# Single mutations in an antibody Fv modelled against a cold shock domain-containing protein

The starting design was an antibody Fv, comprising heavy-chain (HC) and light-chain (LC) variable domains, positioned against a cold shock domain-containing protein from Vibrionaceae. All structures and binding effects described here were computed, and none was measured.

Target sequence: MANHRGYITVYEPLKGIGFIRRDRGKDVFLHYSNLDCPEESIIPGAYVTFELKDTPKGPRAEKIQVIGSID

Starting design: VH: QVQLQQSGAELARPGASVKLSCKASGYNFTKGGMQWLKQRPGQGLEWIGAIYVLYGDTKFTQKFKDKATLTADKSSTTAYMQLSSLASEDSAVYYCARSSVSSAGRLYWGQGTTLTVSS VL: QAVVTQESALTTSPGETVTLTCRSSTGAVTIGNYRNWVQEKPDHLFTGLIGGRLRRAPGVPARFSGSLIGDKAALIITGAQTEDEAIYFCALYYGFNKVFGGGTKLTVL

Co-folded model of the target and the binder:
């Protein structure tokens, strides 16, 4: 189950990558292929839930869903 | 039909606190955020901050970080903003505004609450 | 601190195309920047028009479009109508925060 949450700090749509900031820990890498929501909802300040995956390159988010926005 | 109904006009003394309310209806209150804005004549609109209702996380513009407190009551589908240490510059119309969970969602605004801080 | 600047007033006529602009004090507005356009009609009736980068909100007439012109964000109204007379606010995103411009009063004669 997706029990992690944070907000989008940056998203580069041409590359399909971005980062999620948490209250604690490193920023979490976001790739568009791991979205369970429309890509257009991934904007700065969007609040998301996700599953955390630790990888050799750092933390990565999976099953990303938007639960709030400031748009 | 999304509706945001804000509380009535407030009159307060300098140094006091006030709690403004924003009753939401017509959507799942826990899906999305509630934003708050300030409008003074000649000052335009200022974004105060937002509460993401499901878990209650809040974010503020630096200017309002120590001025405003945002809360939400899921059972009454009501968002609140408390303003502390009131001064004359806090006299304004305050709006709550909601967007959907998508970036393209329609932004719905309350009708505004006028706060007057008497000198 | 970032300042967002808009024309204070513009006048157009029904059927004409009018362009409202939105400038950031911190640099050029590019395709990677996020912005909102919001319409205020009398009695504090606010309607979101454009969200994200350039996306028209659901239910907003097709004559409203978001754009970039030079180093500024723009709202283009193609074929203005008398009911478009309103104040239009631009908001630009600076990281997490939103900063609004002063608004443009559009008169449609």
């Amino acid at each position: 189950m997706a029990n992690h949450r944070g907000y989008i700090t940056v998203y580069e749509p041409l590359k399909g990558i971005g980062f999620i900031r948490r209250d604690r820990g490193k920023d979490v890498f976001l790739h568009y292929s791991n979205l369970d929501c429309p890509e257009e909802s991934i904007i700065p300040g969007a609040y998301v839930t996700f599953e955390l995956k630790d990888t050799p390159k750092g933390p990565r988010a999976e099953k990303i869903q938007v639960i709030g926005s400031i748009d | 039909q999304v509706q945001l109904q804000q509380s009535g006009a407030e009159l307060a003394r300098p140094g006091a606190s006030v709690k403004l309310s924003c009753k939401a209806s017509g959507y799942n209150f826990t899906k999305g955020g509630m934003q708050w804005l300030k409008q003074r004549p000649g000052q335009g609109l200022e974004w105060i901050g937002a509460i993401y209702v499901l878990y209650g996380d809040t974010k503020f513009t630096q200017k309002f970080k120590d001025k405003a407190t945002l809360t939400a009551d899921k059972s009454s589908t009501t968002a609140y903003m408390q303003l502390s240490s009131l001064a004359s510059e806090d006299s304004a119309v305050y709006y709550c505004a909601r967007s959907s969970v998508s970036s393209a969602g329609r932004l719905y605004w309350g009708q505004g609450t006028t706060l007057t801080v008497s000198s | 601190q970032a300042v967002v600047t808009q024309e204070s007033a513009l006048t157009t006529s029904p059927g004409e195309t009018v362009t409202l602009t939105c400038r950031s004090s911190t640099g050029a507005v590019t395709i990677g920047n996020y912005r909102n356009w919001v319409q205020e009609k009398p009695d504090h009736l606010f309607t979101g028009l454009i969200g994200g980068r350039l996306r028209r909100a659901p239910g907003v007439p097709a004559r409203f479009s978001g754009s970039l012109i030079g180093d500024k964000a723009a709202l283009i109204i193609t074929g203005a109508q008398t009911e478009d007379e309103a104040i239009y606010f631009c908001a630009l995103y600076y990281g997490f925060n939103k900063v609004f411009g002063g608004g443009t009063k559009l008169t449609v004669l």

Numbering is sequential along each chain, rather than following an antibody scheme. Binder residues are marked HC or LC, and all others belong to the target.

The Fv surrounded the target's C-terminal segment, Ile67 to Asp71. CDR-H2 lay against a strand surface bearing Arg5, Tyr7 and Tyr47, while CDR-L1 met the Ile42–Pro44 loop and CDR-H3 and CDR-L2 reached helical Glu40. Each candidate added one mutation to the reference, the best design up to that point, and replaced it only if predicted to bind better.

## 1. LC Gly52→Asp

LC Gly52→Asp had a large predicted consequence for complex formation: a loss. The glycine, in CDR-L2, had hydrogen-bonded to Asp71 through its backbone. The candidate yielded no reliable pose, but placing one carboxylate beside another plausibly caused repulsion and crowding. The starting design remained the reference.

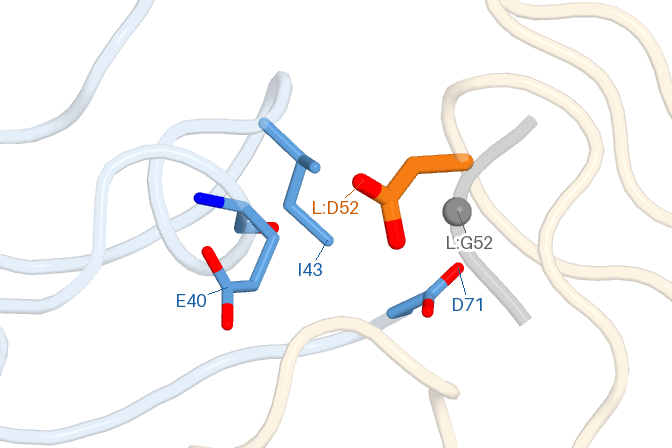
LC Gly52→Asp beside target Glu40, Ile43 and Asp71, with the old side chain gray, the new one orange and target residues blue, as in all close-ups. Each close-up shows one of several predicted models, with close polar atoms joined by dashes; the text goes by what most predictions agree on, which may be fewer bonds.

## 2. LC Tyr34→Ser

LC Tyr34→Ser likely made the Fv a tighter binder than the reference. The CDR-L1 tyrosine had hydrogen-bonded to the Ile42 backbone and rested on Ile43 and Pro44, whereas serine made no persistent contact. However, neighbouring LC Arg35 now lay against Ile43 and bonded to the Pro44 backbone, suggesting that removing the ring gave it access.

HC Gln35 also moved its backbone hydrogen bond from Ile70 to Asp71, LC Asn36 lost its bond to Asp71, and HC Asp57 no longer sat near the like-charged Asp23. This candidate became the reference.

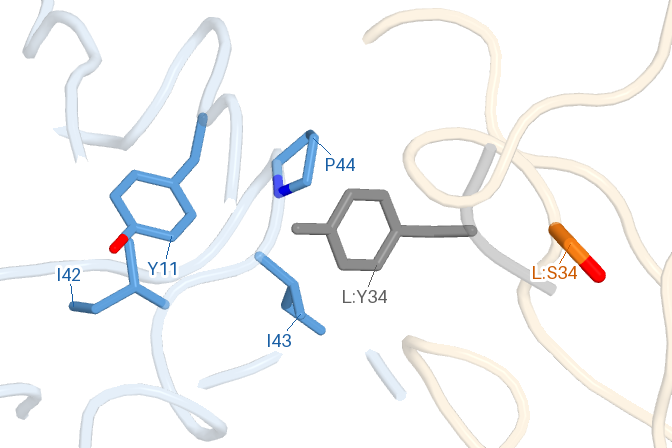
LC Tyr34→Ser with target Tyr11, Ile42, Ile43 and Pro44.

## 3. HC Tyr52→Asn

Against the reference, HC Tyr52→Asn gave much weaker predicted binding. This CDR-H2 tyrosine had hydrogen-bonded to the Gly45 backbone and lain across Tyr47, Gly68, Ser69 and Ile70. The candidate could not be placed with confidence, and the short, polar asparagine was probably unable to cover that surface. Tyrosine was retained.

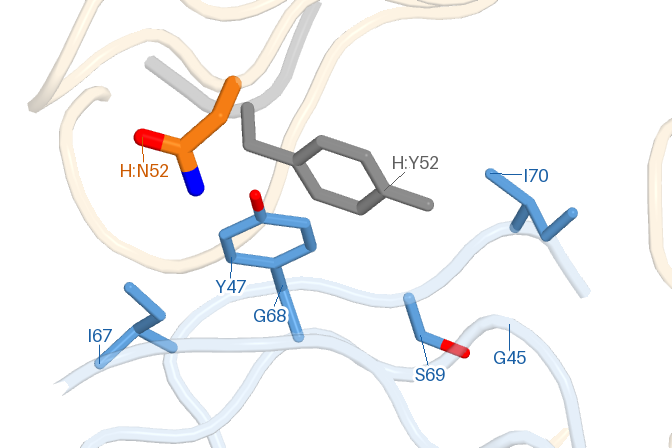
HC Tyr52→Asn, overlaid on the earlier design's pose, with target Gly45, Tyr47 and Ile67 to Ile70.

## 4. LC Gly32→Asn

Carrying LC Gly32→Asn, the Fv was expected to attach more firmly. The CDR-L1 glycine had only grazed Pro44. Asparagine packed against it and hydrogen-bonded to the Tyr11 backbone, while HC Ser103 regained a bond to the Glu40 backbone. A small, neutral amide appeared well suited to unused space beside exposed main chain. The new reference carried both LC Ser34 and LC Asn32.

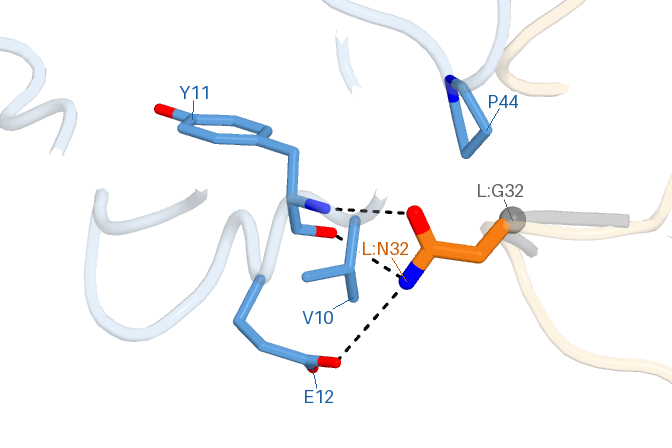
LC Gly32→Asn with target Val10, Tyr11, Glu12 and Pro44.

## 5. HC Tyr52→Ile

The predicted outcome of HC Tyr52→Ile was a loss of binding. Isoleucine contacted Tyr47, Ile67 and Gly68, but lacked tyrosine's bond to Gly45 and its reach to Ser69 and Ile70. HC Tyr55 gained Thr49, while HC Gln35, HC Leu54 and HC Lys59 lost packing on Ile70, Ile67 and Tyr7, respectively. The branched side chain seemed an incomplete substitute for the ring and was not kept.

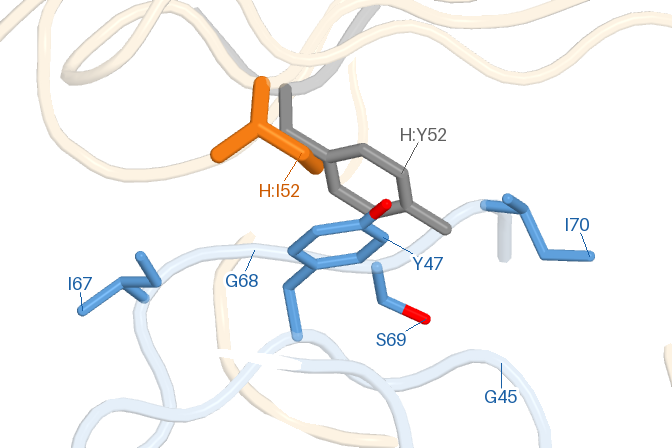
HC Tyr52→Ile with target Gly45, Tyr47 and Ile67 to Ile70.

## 6. HC Ser103→Pro

For HC Ser103→Pro, the computed effect on complex formation was a loss. In CDR-H3, a hydrogen bond to the Glu40 backbone gave way to packing on Glu40 and Ser41. LC Lys98 gained a bond to the Ile70 backbone, but LC Ile31 parted from Pro13 and LC Arg35 from Ile43. Proline's rigid ring may have constrained the loop unfavourably. Serine was retained.

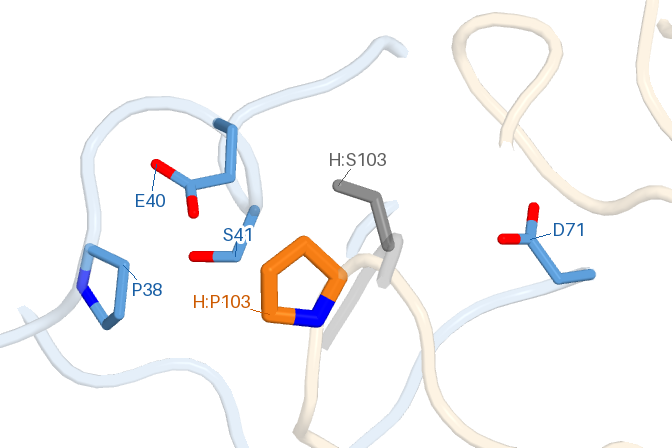
HC Ser103→Pro with target Pro38, Glu40, Ser41 and Asp71.

## 7. HC Tyr52→Met

HC Tyr52→Met probably left the Fv a looser binder than the reference. Methionine preserved the packing on Tyr47, Gly68, Ser69 and Ile70, but not the hydrogen bond to Gly45. Hydrophobic coverage alone therefore seemed insufficient, pointing to a role for the hydroxyl, the flat ring or both. The reference was unchanged.

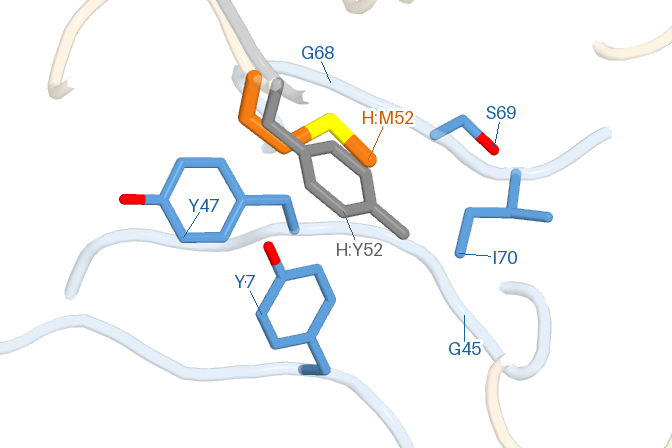
HC Tyr52→Met with target Tyr7, Gly45, Tyr47 and Gly68 to Ile70.

## 8. HC Lys31→Ile

In predicted binding, HC Lys31→Ile and the reference were roughly equivalent. Isoleucine turned a marginal CDR-H1 contact with Ile67 into hydrophobic packing, but HC Val101 lost its own contact there. HC Asp57 exchanged its Arg5 salt bridge for a hydrogen bond to Tyr7, while HC Tyr52 gained Tyr7 and HC Tyr55 gained Tyr47. These changes apparently cancelled, and the mutation was not adopted.

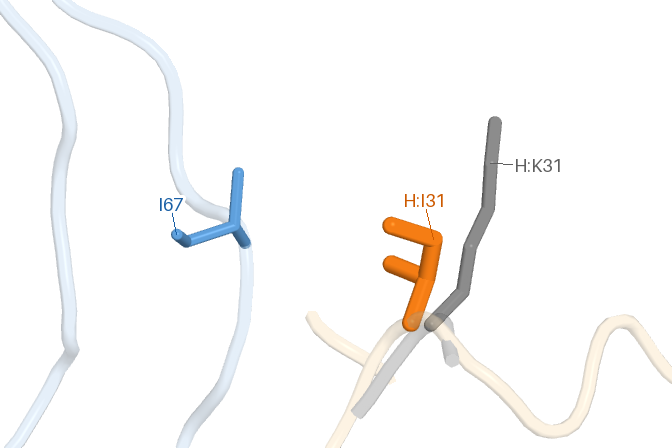
HC Lys31→Ile with target Ile67.

## 9. LC Tyr93→Leu

With LC Tyr93→Leu, the Fv was predicted to hold the target less firmly. Leucine kept the CDR-L3 contact with Pro44 and added Ile70. LC Arg53 gained packing on Tyr11, and LC Lys98 bonded to the Ile70 backbone while LC Arg35 ceased to. The contacts did not clearly explain the decline. Tyrosine stayed.

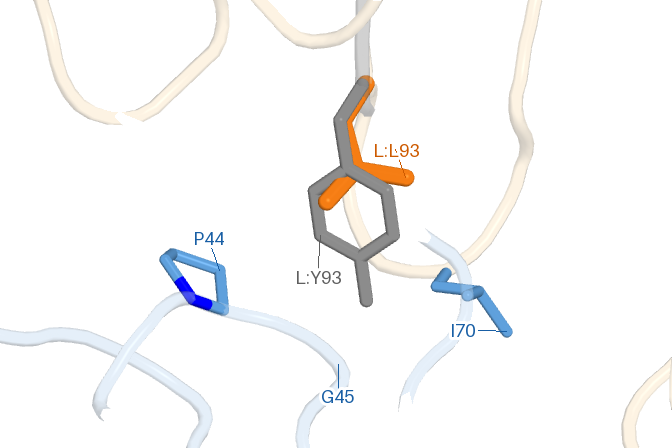
LC Tyr93→Leu with target Pro44, Gly45 and Ile70.

## 10. HC Tyr55→Trp

The expected result of HC Tyr55→Trp was reduced binding. Like the CDR-H2 tyrosine, tryptophan rested on Arg5 and Ile67, and it also reached Thr49. No contact was lost to account for the result, although the larger ring may have fitted the strand surface less comfortably. It was not carried forward.

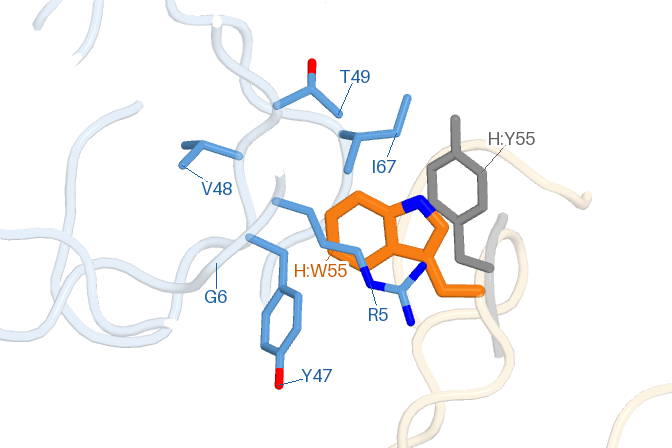
HC Tyr55→Trp with target Arg5, Gly6, Tyr47, Val48, Thr49 and Ile67.

## 11. HC Ser103→Gly

HC Ser103→Gly made essentially no difference to predicted complex formation. Glycine gave up the bond to the Glu40 backbone and only brushed Ile43, Ser69 and Asp71. In possible compensation, LC Arg55 bonded to the Glu40 backbone, HC Ser100 bonded to Asp71, and HC Leu107 packed against Asp71. Serine's bond thus appeared replaceable, which suggested that proline's cost had come from its shape or rigidity. The reference kept serine.

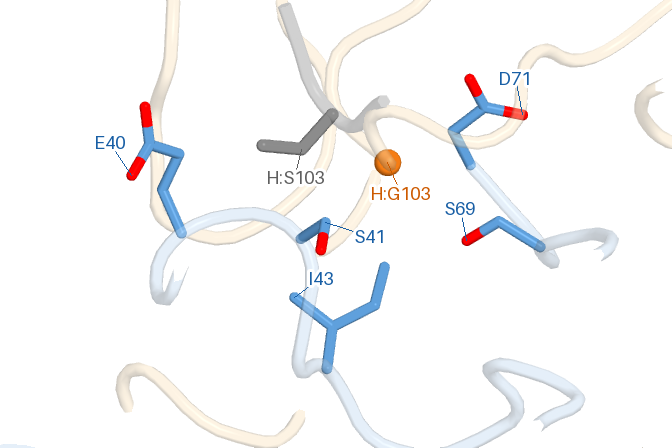
HC Ser103→Gly with target Glu40, Ser41, Ile43, Ser69 and Asp71.

## 12. LC Asn36→Asp

LC Asn36→Asp likely produced a far looser binder than the reference. Both residues made only marginal contact with Asp71 from CDR-L1, but LC Ile31 lost Pro13 and LC Arg35 lost its bond to the Ile70 backbone. Because asparagine and aspartate are similar in size, repulsion from Asp71, which needs no close contact, was the likeliest cause. Asparagine was retained.

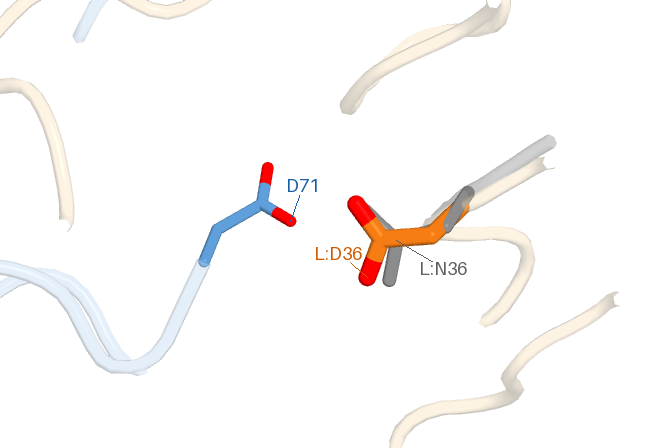
LC Asn36→Asp with target Asp71.

## 13. HC Tyr52→Arg

Modelled binding with HC Tyr52→Arg was much weaker than that of the reference. No dependable pose emerged to replace tyrosine's contacts with Gly45, Tyr47 and Gly68 to Ile70. A flexible, charged side chain probably suited this largely uncharged patch poorly, particularly with Arg5 nearby. The reference stood.

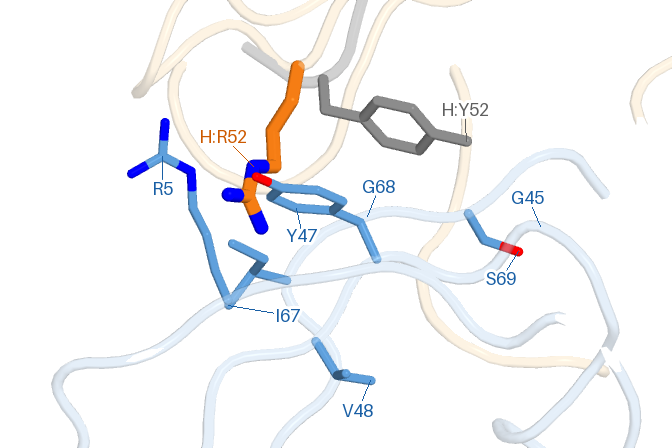
HC Tyr52→Arg, overlaid on the earlier design's pose, with target Arg5, Gly45, Tyr47, Val48 and Ile67 to Ser69.

## 14. HC Gln35→Arg

Bearing HC Gln35→Arg, the Fv was expected to attach far less firmly. The CDR-H1 glutamine had packed on Ile70 and bonded to the Asp71 backbone, and arginine did both with each residue. However, HC Tyr52 lost its Gly45 bond and Ile70 contact, and HC Leu54 lost Ile67. The longer side chain may have displaced the target from CDR-H2, outweighing any attraction to Asp71. Glutamine was kept.

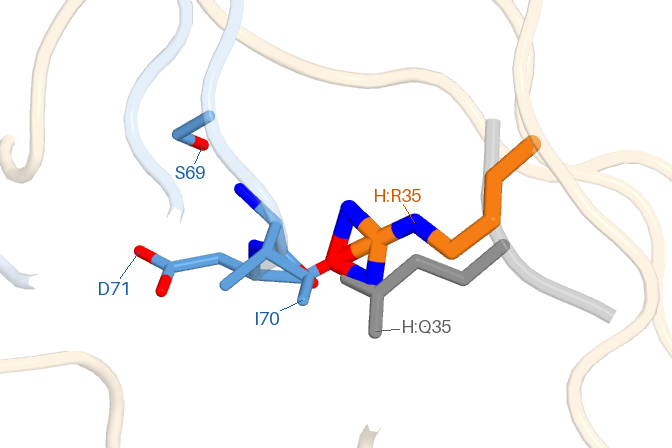
HC Gln35→Arg with target Ser69, Ile70 and Asp71.

## 15. HC Ser100→Tyr

The computed outcome of HC Ser100→Tyr was a loss of binding. At this CDR-H3 position, serine and tyrosine alike scarcely reached Ser69, so the added ring found no partner. The contacts offered no explanation for the loss, and the mutation was dropped.

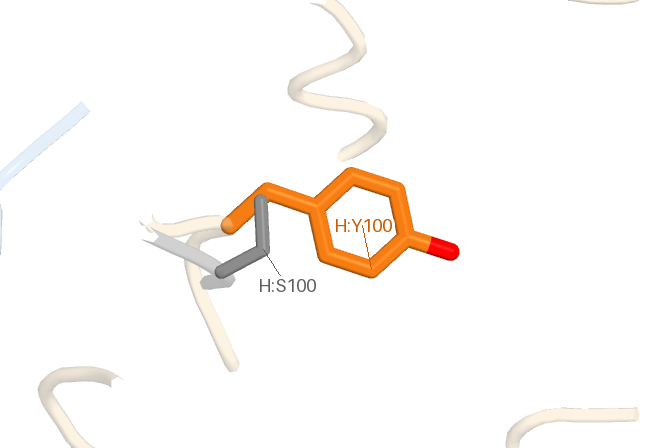
HC Ser100→Tyr, with no target residue near enough to be drawn.

## 16. LC Phe96→Tyr

The predicted consequence of LC Phe96→Tyr was less favourable complex formation. The CDR-L3 phenylalanine had nestled against Tyr7, Gly45 and Ile70. Tyrosine only skimmed Tyr7 and Arg21, and LC Ile31 lost Pro13. The added hydroxyl apparently drew or pushed the ring out of a mostly nonpolar site. Phenylalanine was retained.

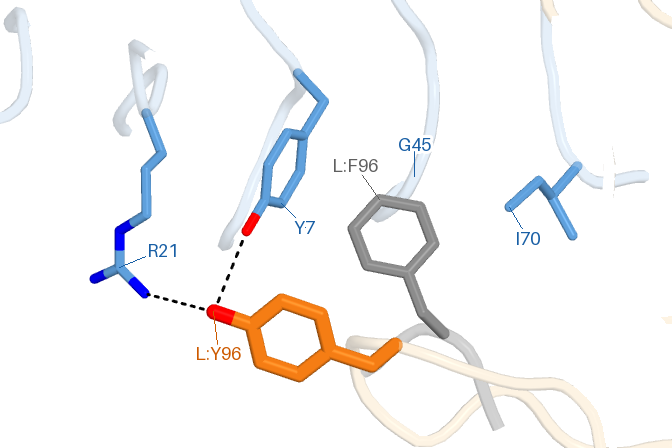
LC Phe96→Tyr with target Tyr7, Arg21, Gly45 and Ile70.

## 17. LC Gly51→Asn

LC Gly51→Asn probably loosened binding relative to the reference. The framework glycine had lain just within reach of Asp71, and asparagine pressed against it. LC Asn32 gained Val10, and LC Lys98 replaced LC Arg35 in bonding to the Ile70 backbone. The main-chain hydrogen bond between HC Gly32 and Ile67 disappeared, suggesting that the added bulk shifted the C-terminal segment. Glycine stayed.

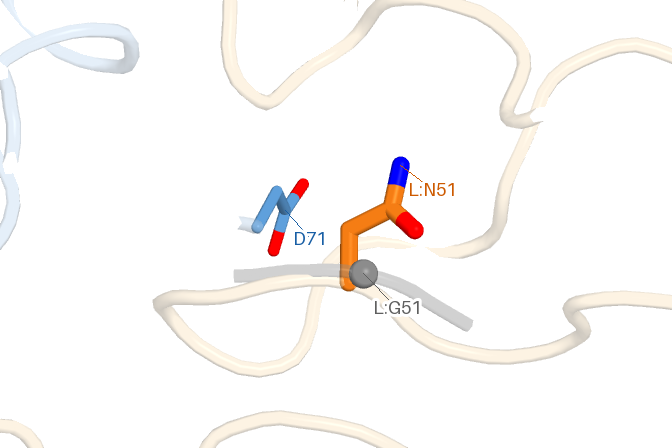
LC Gly51→Asn with target Asp71.

## 18. LC Asn32→Asp

Compared with the reference, LC Asn32→Asp gave much weaker predicted binding. Aspartate still packed on Pro44 but lost the bond to the Tyr11 backbone, plausibly because it lacks the amide donor. It also placed negative charge near Glu12.

HC Tyr52 lost its Gly45 bond, LC Ile31 lost Pro13, and the Ile70 backbone bond again passed from LC Arg35 to LC Lys98, while HC Asp57 gained packing on Arg5. Asparagine was retained.

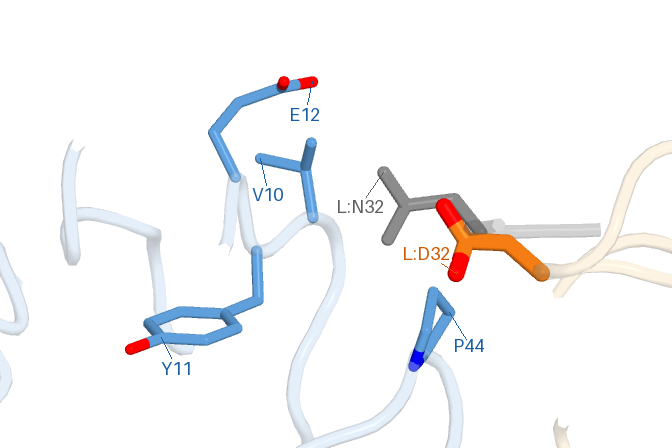
LC Asn32→Asp with target Val10, Tyr11, Glu12 and Pro44.

## Final design and preferences of the target

Candidate 4, carrying LC Tyr34→Ser and LC Gly32→Asn, was the best overall. It was predicted to bind far better than the starting design, with moderate confidence in the modelled interface.

Final design: VH: QVQLQQSGAELARPGASVKLSCKASGYNFTKGGMQWLKQRPGQGLEWIGAIYVLYGDTKFTQKFKDKATLTADKSSTTAYMQLSSLASEDSAVYYCARSSVSSAGRLYWGQGTTLTVSS VL: QAVVTQESALTTSPGETVTLTCRSSTGAVTINNSRNWVQEKPDHLFTGLIGGRLRRAPGVPARFSGSLIGDKAALIITGAQTEDEAIYFCALYYGFNKVFGGGTKLTVL

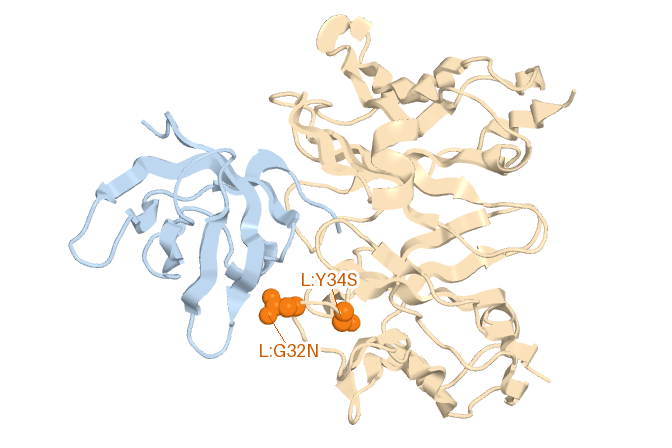
The whole final complex, with the target pale blue, the Fv pale orange and the side chains that differ from the start as orange spheres.

The predictions favoured an interface built around Ile67 to Asp71 and the adjacent Gly45 and Tyr47. Tyrosine at HC 52, combining a flat ring with a hydrogen bond, outperformed every replacement tried. Phenylalanine at LC 96 suited the Tyr7, Gly45 and Ile70 surface, glutamine at HC 35 suited the chain end, and tyrosine was preferred at HC 55 and LC 93. Near Pro44, the models favoured a neutral amide at LC 32 and a small residue at LC 34, the latter apparently leaving room for LC Arg35.

The predictions consistently disfavoured aspartate near the target's acidic residues, whether at LC 36 and LC 52 beside Asp71 or at LC 32 near Glu12. They also argued against added bulk at HC 35, HC 55, HC 100 and LC 51, and against proline at HC 103. Extra contacts at a mutated position were often no advantage, especially when established contacts were lost elsewhere.